The binder covered a surface of an XRE family transcriptional regulator from Microbacteriaceae where a largely nonpolar helix face lies beside an irregular stretch of loops and short helices, with charged side chains around the rim.

Target sequence: MASLDDADDSYPLESEKDILGRRLRLLVDAWEFQNRDTFTFPMLSAHLEAAGLKLSRPRWSYMLNATGFLVSDKRLLSGIASFFDVDEQYLVDLSSAPPSSVVAQLEFVKELREQRVERFAARNLAGVSPETLRLISAAIRTSRAKRREENGSESGS

Starting minibinder, 65 residues: SKPEQESALEAELGRKIQAAARRHEALFAASTSEEERRRLRERFVRTVSDYVDDFNRSLAAVRAQ

The predicted pose of the binder on its target:
Amino acid sequence: MASLDDADDSYPLESEKDILGRRLRLLVDAWEFQNRDTFTFPMLSAHLEAAGLKLSRPRWSYMLNATGFLVSDKRLLSGIASFFDVDEQYLVDLSSAPPSSVVAQLEFVKELREQRVERFAARNLAGVSPETLRLISAAIRTSRAKRREENGSESGS
Amino acid sequence: SKPEQESALEAELGRKIQAAARRHEALFAASTSEEERRRLRERFVRTVSDYVDDFNRSLAAVRAQ
Repeated sequence: MASLDDADDSYPLESEKDILGRRLRLLVDAWEFQNRDTFTFPMLSAHLEAAGLKLSRPRWSYMLNATGFLVSDKRLLSGIASFFDVDEQYLVDLSSAPPSSVVAQLEFVKELREQRVERFAARNLAGVSPETLRLISAAIRTSRAKRREENGSESGS
Repeated sequence: SKPEQESALEAELGRKIQAAARRHEALFAASTSEEERRRLRERFVRTVSDYVDDFNRSLAAVRAQ
């Protein structure tokens, strides 16, 4: 069950700009984990400029914080999605459920973080299908569960 | 150095998982029954879990130096 009582009972009026901001923040967080680096706007700006796209730092800030008007420029949003290596539909179509590939990517990063797998090179897995990525996530979870059982069963001795 | 050794272990784990994933997807694409697909998934999960266990043991050894 993904919703909380408040979200179920008080139909949240999350605007599309709020959804976009939240999705962008999730992508930045995942990127920083995967790359062992702090995301900076110039990194994104350089990627966009190479594709003939312009994004100002103030506009980027407005997008992240969901202030000002919704940015709906498909070319710009697709360029941003390209930088983060996710299906552009994640940023272009805010009213639909996230693409299954993006969900699998984000859950994989979450699992690595939770299992304290020290930021191994997730990029080596870029061509892996969402189903296979979910199996890798399950394997990592299985390894952690075995360690917990071993530690818990020996703590009394 | 410890940071270099840890980075090398991370890269090796990534390469091993990538190789296993490529093999799994090739075998999965060639499979002809749901029973075979189930067996392939179970084998793949076990292989990756073993790789992660080995990685964690090696990492602990490096950190104990």

All structures and binding changes here were computed, and none was observed experimentally.

Initially, binder helix 1 lay along the target from Phe120 to Thr132, while helix 2 followed the target helix from Leu135 to Arg147. Each step was made from the reference, meaning the best design so far, and compared with it.

## Step 1: E10N + R63H

E10N + R63H left predicted binding about the same and was not kept. The binder's Glu10 and Arg63 had formed salt bridges with target Arg36 and Glu118, respectively. Those disappeared, but Asn10 hydrogen-bonded to the target backbone at Arg119 and Ala121 and removed a negative charge near Glu118, which may have compensated.

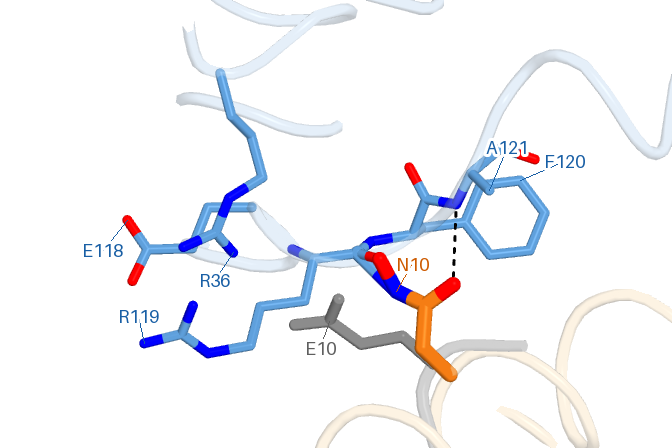
E10N beside target Arg36, Glu118, Arg119 and Ala121, with the old side chain gray, the new one orange and target residues blue. Throughout, dashed lines are the polar contacts of just the one model drawn; the text goes by what most predictions agree on, which may be fewer bonds.

## Step 2: E25K + S49W

E25K + S49W was predicted to weaken binding greatly. Binder Glu25 had hydrogen-bonded to target Ser129 and Thr132, and binder Ser49 to Lys146. The variant could not be placed reliably, so the explanation is tentative: lysine cannot accept hydrogen bonds as a carboxylate does, and tryptophan may have been too bulky.

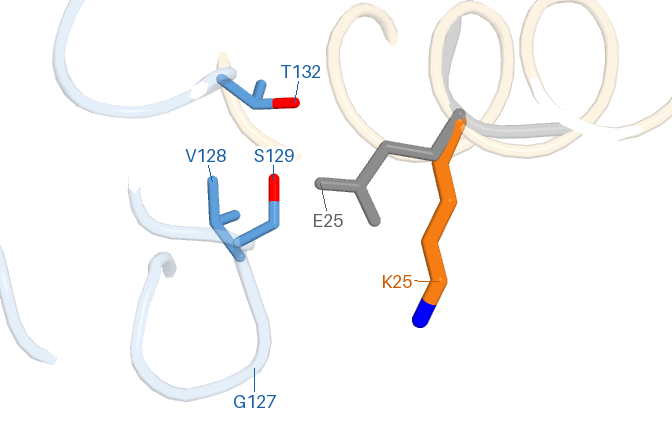
E25K near target Ser129 and Thr132, with the variant laid onto the earlier pose.

## Step 3: R41N + D53T + N56H

R41N + D53T + N56H, all on helix 2, was predicted to strengthen binding and became the reference. Asn41 still touched target Leu135, Thr53 hydrogen-bonded to target Ser143 through backbone as well as side chain, and His56 stayed against target Arg147. A closer fit may have outweighed the lost salt bridges to Glu131 and Lys146, though no change was isolated.

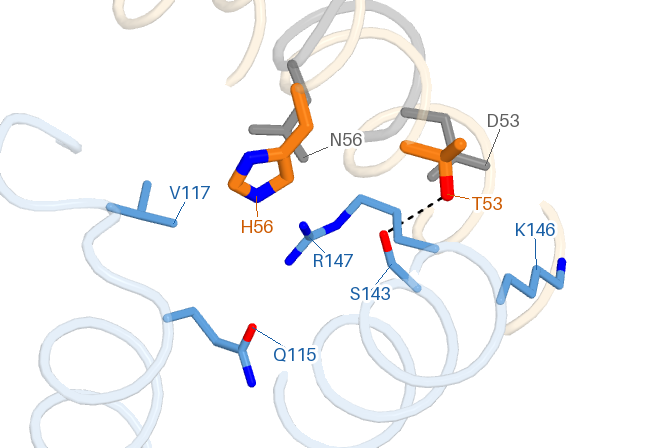
D53T and N56H beside target Ser143, Lys146 and Arg147.

## Step 4: S49A + F55Y

With S49A + F55Y, predicted binding hardly moved, and the reference stood. Binder Ala49 preserved packing against target Ala139 and Thr142 but gave up serine's hydrogen bonds. Tyr55 reached target Val117, whereas Phe55 had no stable contact, so gain and loss may have cancelled.

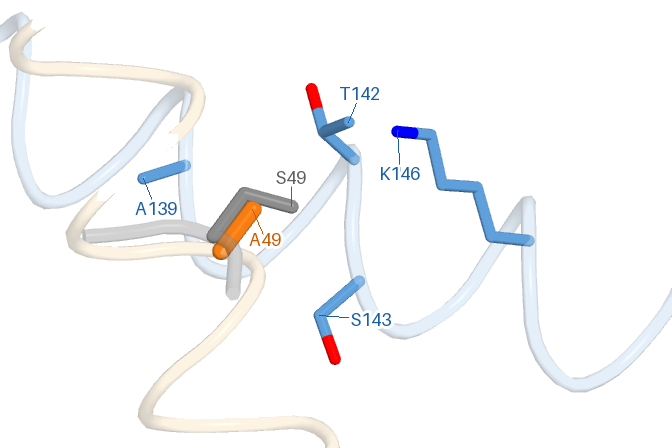
S49A among target Ala139, Thr142, Ser143 and Lys146.

## Step 5: I17V + S49A + V52F

I17V + S49A + V52F made no clear difference to predicted binding and was set aside. Val17 retained isoleucine's contacts with target Phe120 and Ile136. Where Val52 had touched target Ser143, Phe52 reached the nonpolar Leu112, Val117 and Ile140. Losing the binder's Ser49 hydrogen bonds possibly offset that packing.

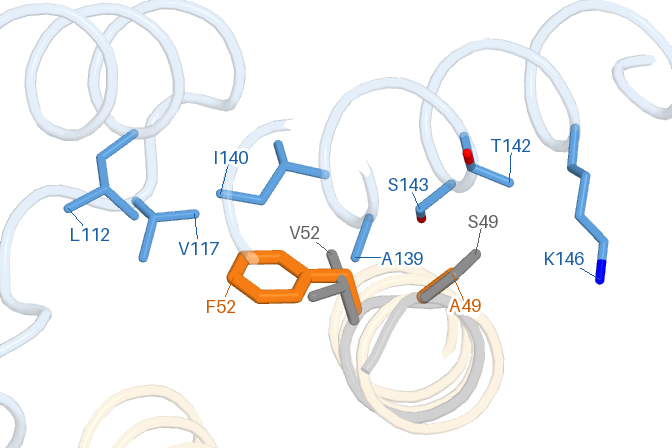
S49A and V52F with target Leu112, Val117, Ala139, Ile140 and Ser143.

## Step 6: I17M + E25D

I17M + E25D was predicted to weaken binding. Met17 exchanged target Ile136 for Phe108, and binder Leu13 came away from target Phe120. Asp25 retained the hydrogen bonds to target Ser129 and Thr132 despite being shorter. Either disturbed packing or the shorter reach could have been responsible.

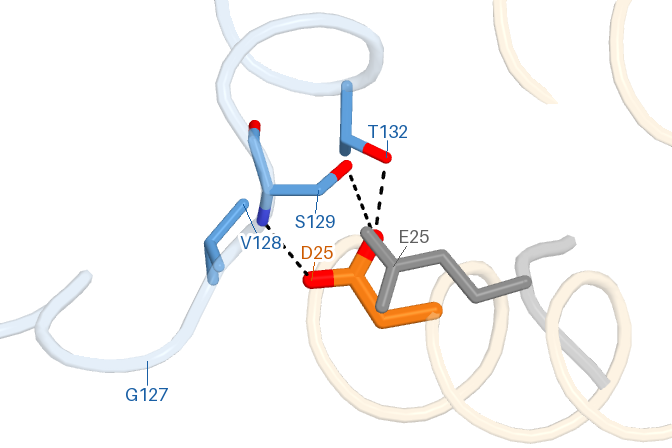
E25D beside target Val128, Ser129 and Thr132.

## Step 7: E10A + F55Y

The pair E10A + F55Y was predicted to strengthen binding and was carried forward. Ala10 rested against target Arg119 as glutamate had, Tyr55 gained target Val117, and binder Ser7 picked up a hydrogen bond to Arg119. Removing an acid near target Glu118 plausibly helped, although doing so in step 1, with a different partner change, had brought no net gain.

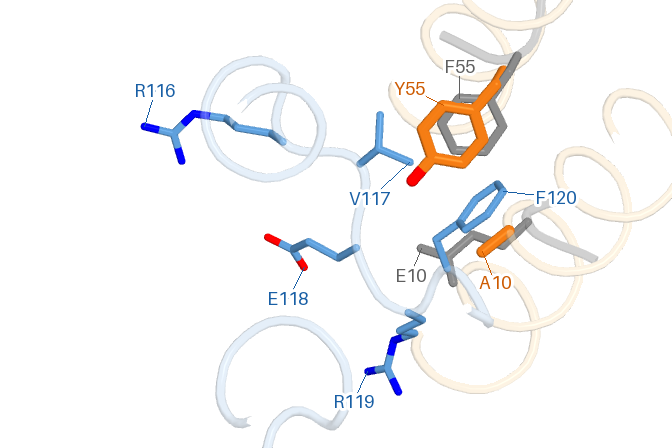
E10A and F55Y along the target loop from Arg116 to Phe120.

## Step 8: P3R + L13Y + E25K

Predicted binding weakened sharply with P3R + L13Y + E25K, and no dependable complex emerged. In the reference, Pro3 only grazed target Arg119, while Leu13 lay against target Phe120. Since step 2 shared E25K and fared similarly, suspicion fell on losing the binder's Glu25 hydrogen bonds, but E25K was never tested alone.

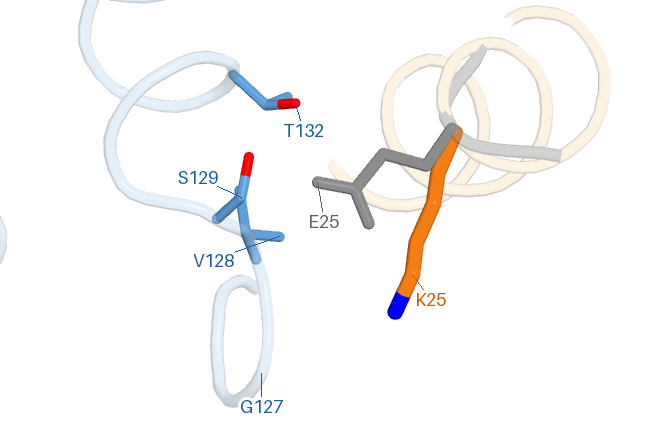
E25K near target Ser129 and Thr132, with the variant superimposed on the earlier pose.

## Step 9: I17V + V52F

I17V + V52F was predicted to strengthen binding, giving a new reference. Val17 held on to target Phe120 and Ile136, and Phe52 again spanned target Leu112, Val117 and Ile140, a hydrophobic patch that valine had not reached. The contrast with step 5 could reflect keeping binder Ser49, or the Ala10 and Tyr55 acquired since.

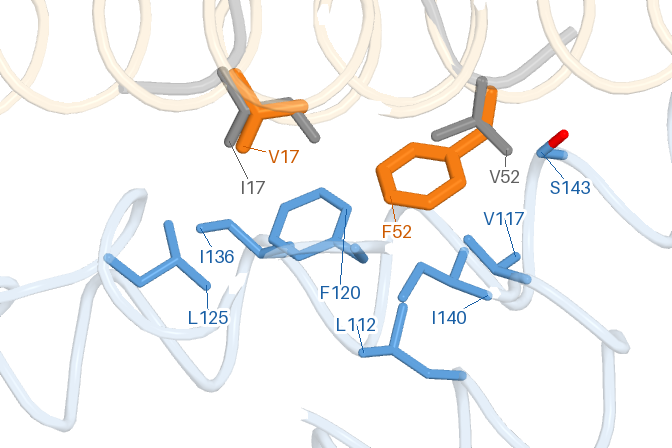
V52F and I17V with target Leu112, Val117, Phe120, Ile136 and Ile140.

## Step 10: E25I + D50L

E25I + D50L was predicted to weaken binding severely. Ile25 touched target Leu125 and Val128 but could not reproduce the hydrogen bonds to Ser129 and Thr132. Binder Asp50 had formed a salt bridge with target Lys146, whereas Leu50 found no lasting partner. Nonpolar bulk apparently could not repay these polar losses.

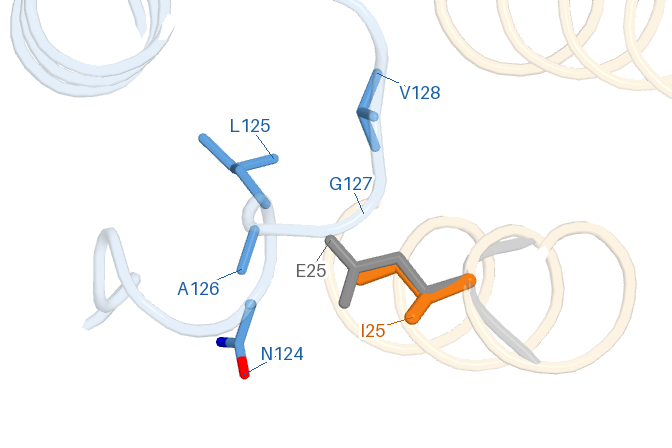
E25I near target Leu125 and Val128, with the old binder laid onto the new pose.

## Step 11: A10E + S49A

For A10E + S49A, the prediction was much weaker binding. Glu10 still touched target Arg119, but the binder lost the hydrogen bonds from Ser7 to Arg119 and from Ser49 to the Ser143 backbone, along with Tyr55's packing on target Val117. Restoring the acid may have unsettled the fit along this loop.

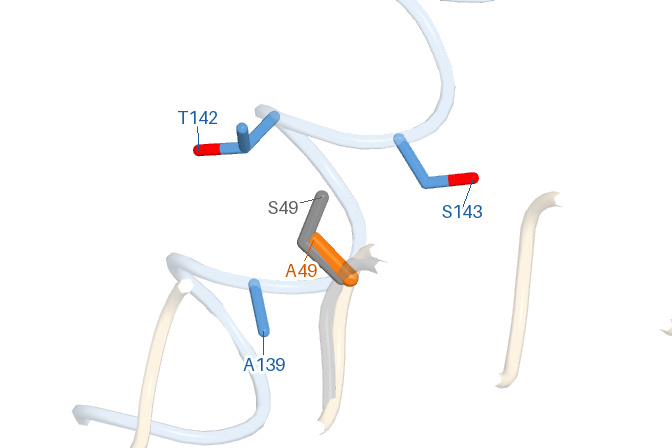
S49A facing target Ala139, Thr142 and Ser143.

## Step 12: S49A + T53S

S49A + T53S was predicted to leave binding essentially unchanged and was not adopted. Ser53 reproduced threonine's hydrogen bonds to target Ser143, and Ala49 kept its packing, although binder Arg57 lost its salt bridge to target Glu150. Alanine thus seemed tolerable at 49, pointing toward A10E as the larger problem in step 11.

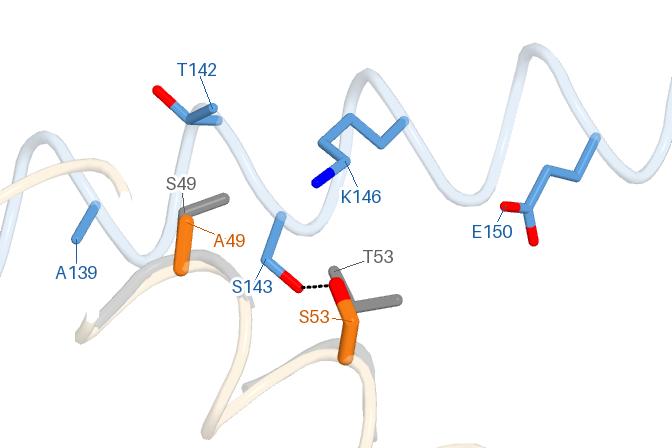
S49A and T53S beside target Ala139, Thr142, Ser143 and Glu150.

## Step 13: G14L + V45F + S49V

G14L + V45F + S49V was predicted to weaken binding drastically. All three added bulk at the interface: Gly14 had sat near target Phe120 and Asn124, Val45 against target Leu135 and Ala139, and Ser49 against target Ala139 and Thr142. Crowding is a reasonable guess, but there was no trustworthy pose to confirm it.

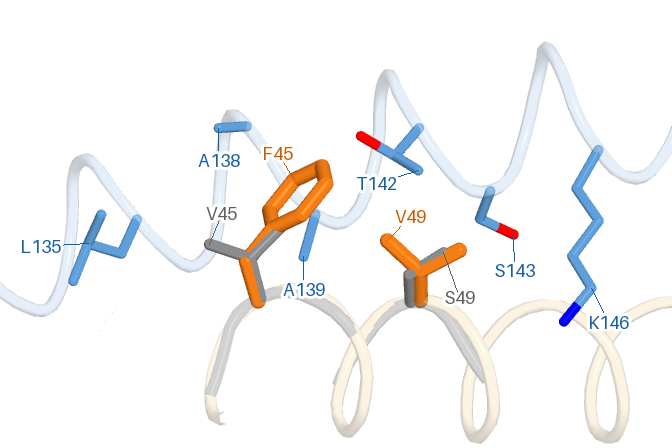
V45F and S49V near target Leu135, Ala139 and Thr142, with the variant overlaid on the earlier pose.

## Step 14: S49G + Y55V

A large predicted weakening followed S49G + Y55V. Gly49 only brushed target Ala139 and Ser143, and neither Val55 nor binder Phe52 now held target Val117. The smaller residues probably left the interface underpacked, and glycine may also have destabilized helix 2.

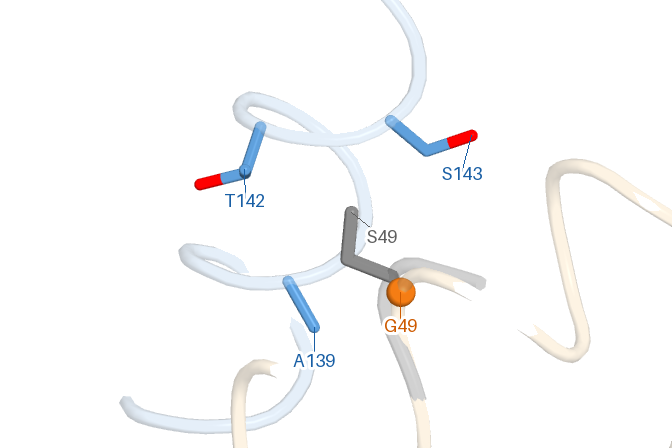
S49G opposite target Ala139, Thr142 and Ser143.

## Step 15: A10E + N41R

A10E + N41R, which restored two starting residues, was predicted to weaken binding greatly. Arg41 regained its salt bridge to target Glu131 and Glu10 hydrogen-bonded to the target's Arg119 backbone, so the new contacts explain this poorly. As in step 11, however, the acid's return coincided with binder Ser7 losing its bond to Arg119.

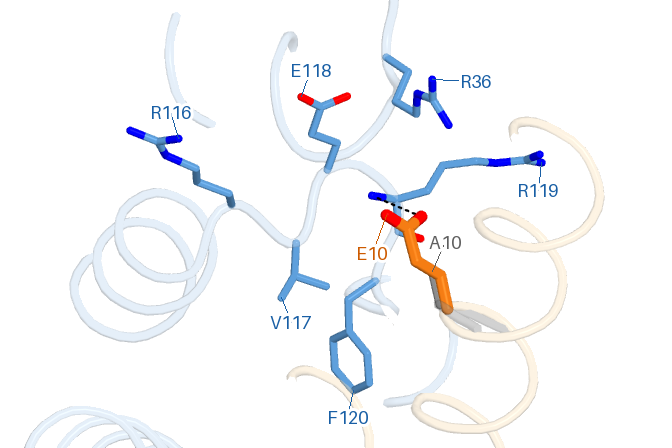
A10E near target Arg36, Glu118, Arg119 and Phe120.

## Step 16: E25S + N41K + S49Q

Binding was predicted to weaken with E25S + N41K + S49Q. Ser25 scarcely reached target Thr132 and lacked glutamate's hydrogen bonds, a likely cost. Lys41 stayed on target Leu135. Gln49 hydrogen-bonded to target Thr142 instead of Ser143, and the backbone of binder Thr53 also lost its bond to Ser143.

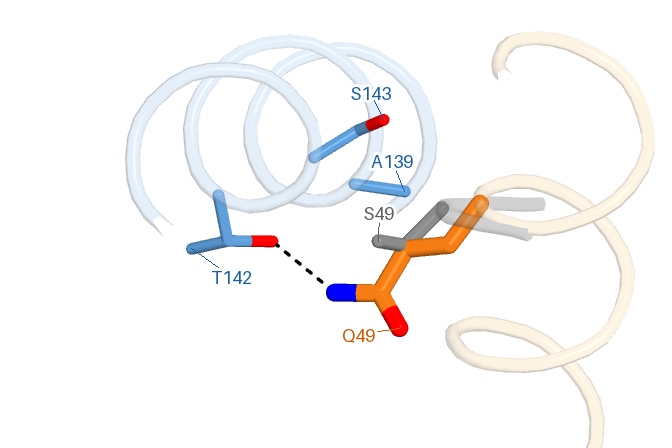
S49Q beside target Ala139, Thr142 and Ser143.

## Step 17: V45I + F52L

V45I + F52L was predicted to weaken binding by a wide margin. Ile45 kept valine's contacts with target Leu135 and Ala139, whereas Leu52 touched target Ile140 and Ser143 and no longer reached Leu112 or Val117. That suggests the aromatic ring's span mattered, though extra bulk at 45 may have contributed.

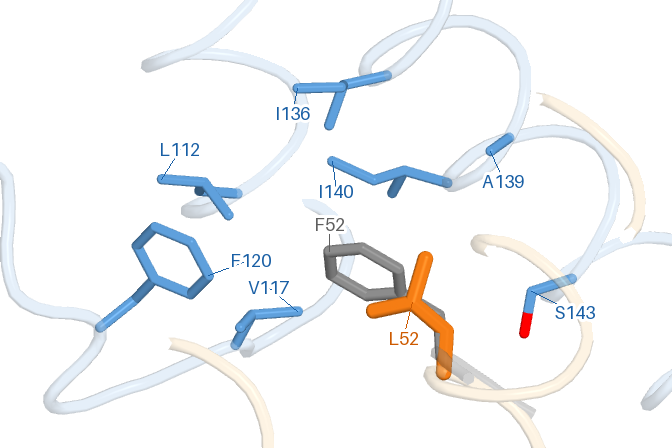
F52L with target Leu112, Val117, Ile140 and Ser143.

## The resulting design

The best design came from step 9. It carried E10A + I17V + R41N + V52F + D53T + F55Y + N56H and was predicted to bind far more strongly than the start, with a confidently modelled interface.

Final sequence: SKPEQESALAAELGRKVQAAARRHEALFAASTSEEERRRLNERFVRTVSDYFTDYHRSLAAVRAQ

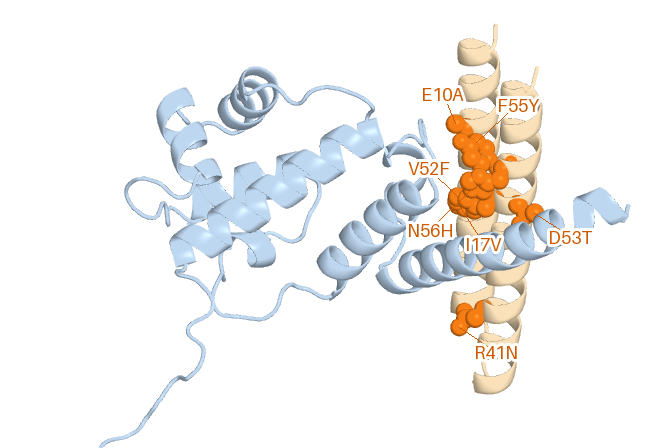
The final complex, with the target pale blue, the binder pale orange and side chains differing from the start as orange spheres.

## What this target wants

On binder helix 1, the predictions favored glutamate at 25, hydrogen-bonding to target Ser129 and Thr132. Every variant replacing it fared worse, though each carried other changes. They also favored small, neutral Ala10 beside target Arg119, with aliphatic Leu13 and Val17 against target Phe120.

On helix 2, they favored aromatic Phe52 and Tyr55 over the hydrophobic patch around target Val117, a small serine or alanine at 49, and a hydroxyl side chain at 53 for target Ser143. Asn41 and His56 belonged to a favorable combination, but their separate roles remained unresolved. Binder Gln18, Phe44 and Val48 also carried contacts and were never varied.

The predictions argued against combinations that restored an acid at 10, added bulk at 14, 45 and 49, shrank the aromatics at 52 or 55, or replaced the acids at 25 and 50 with nonpolar side chains.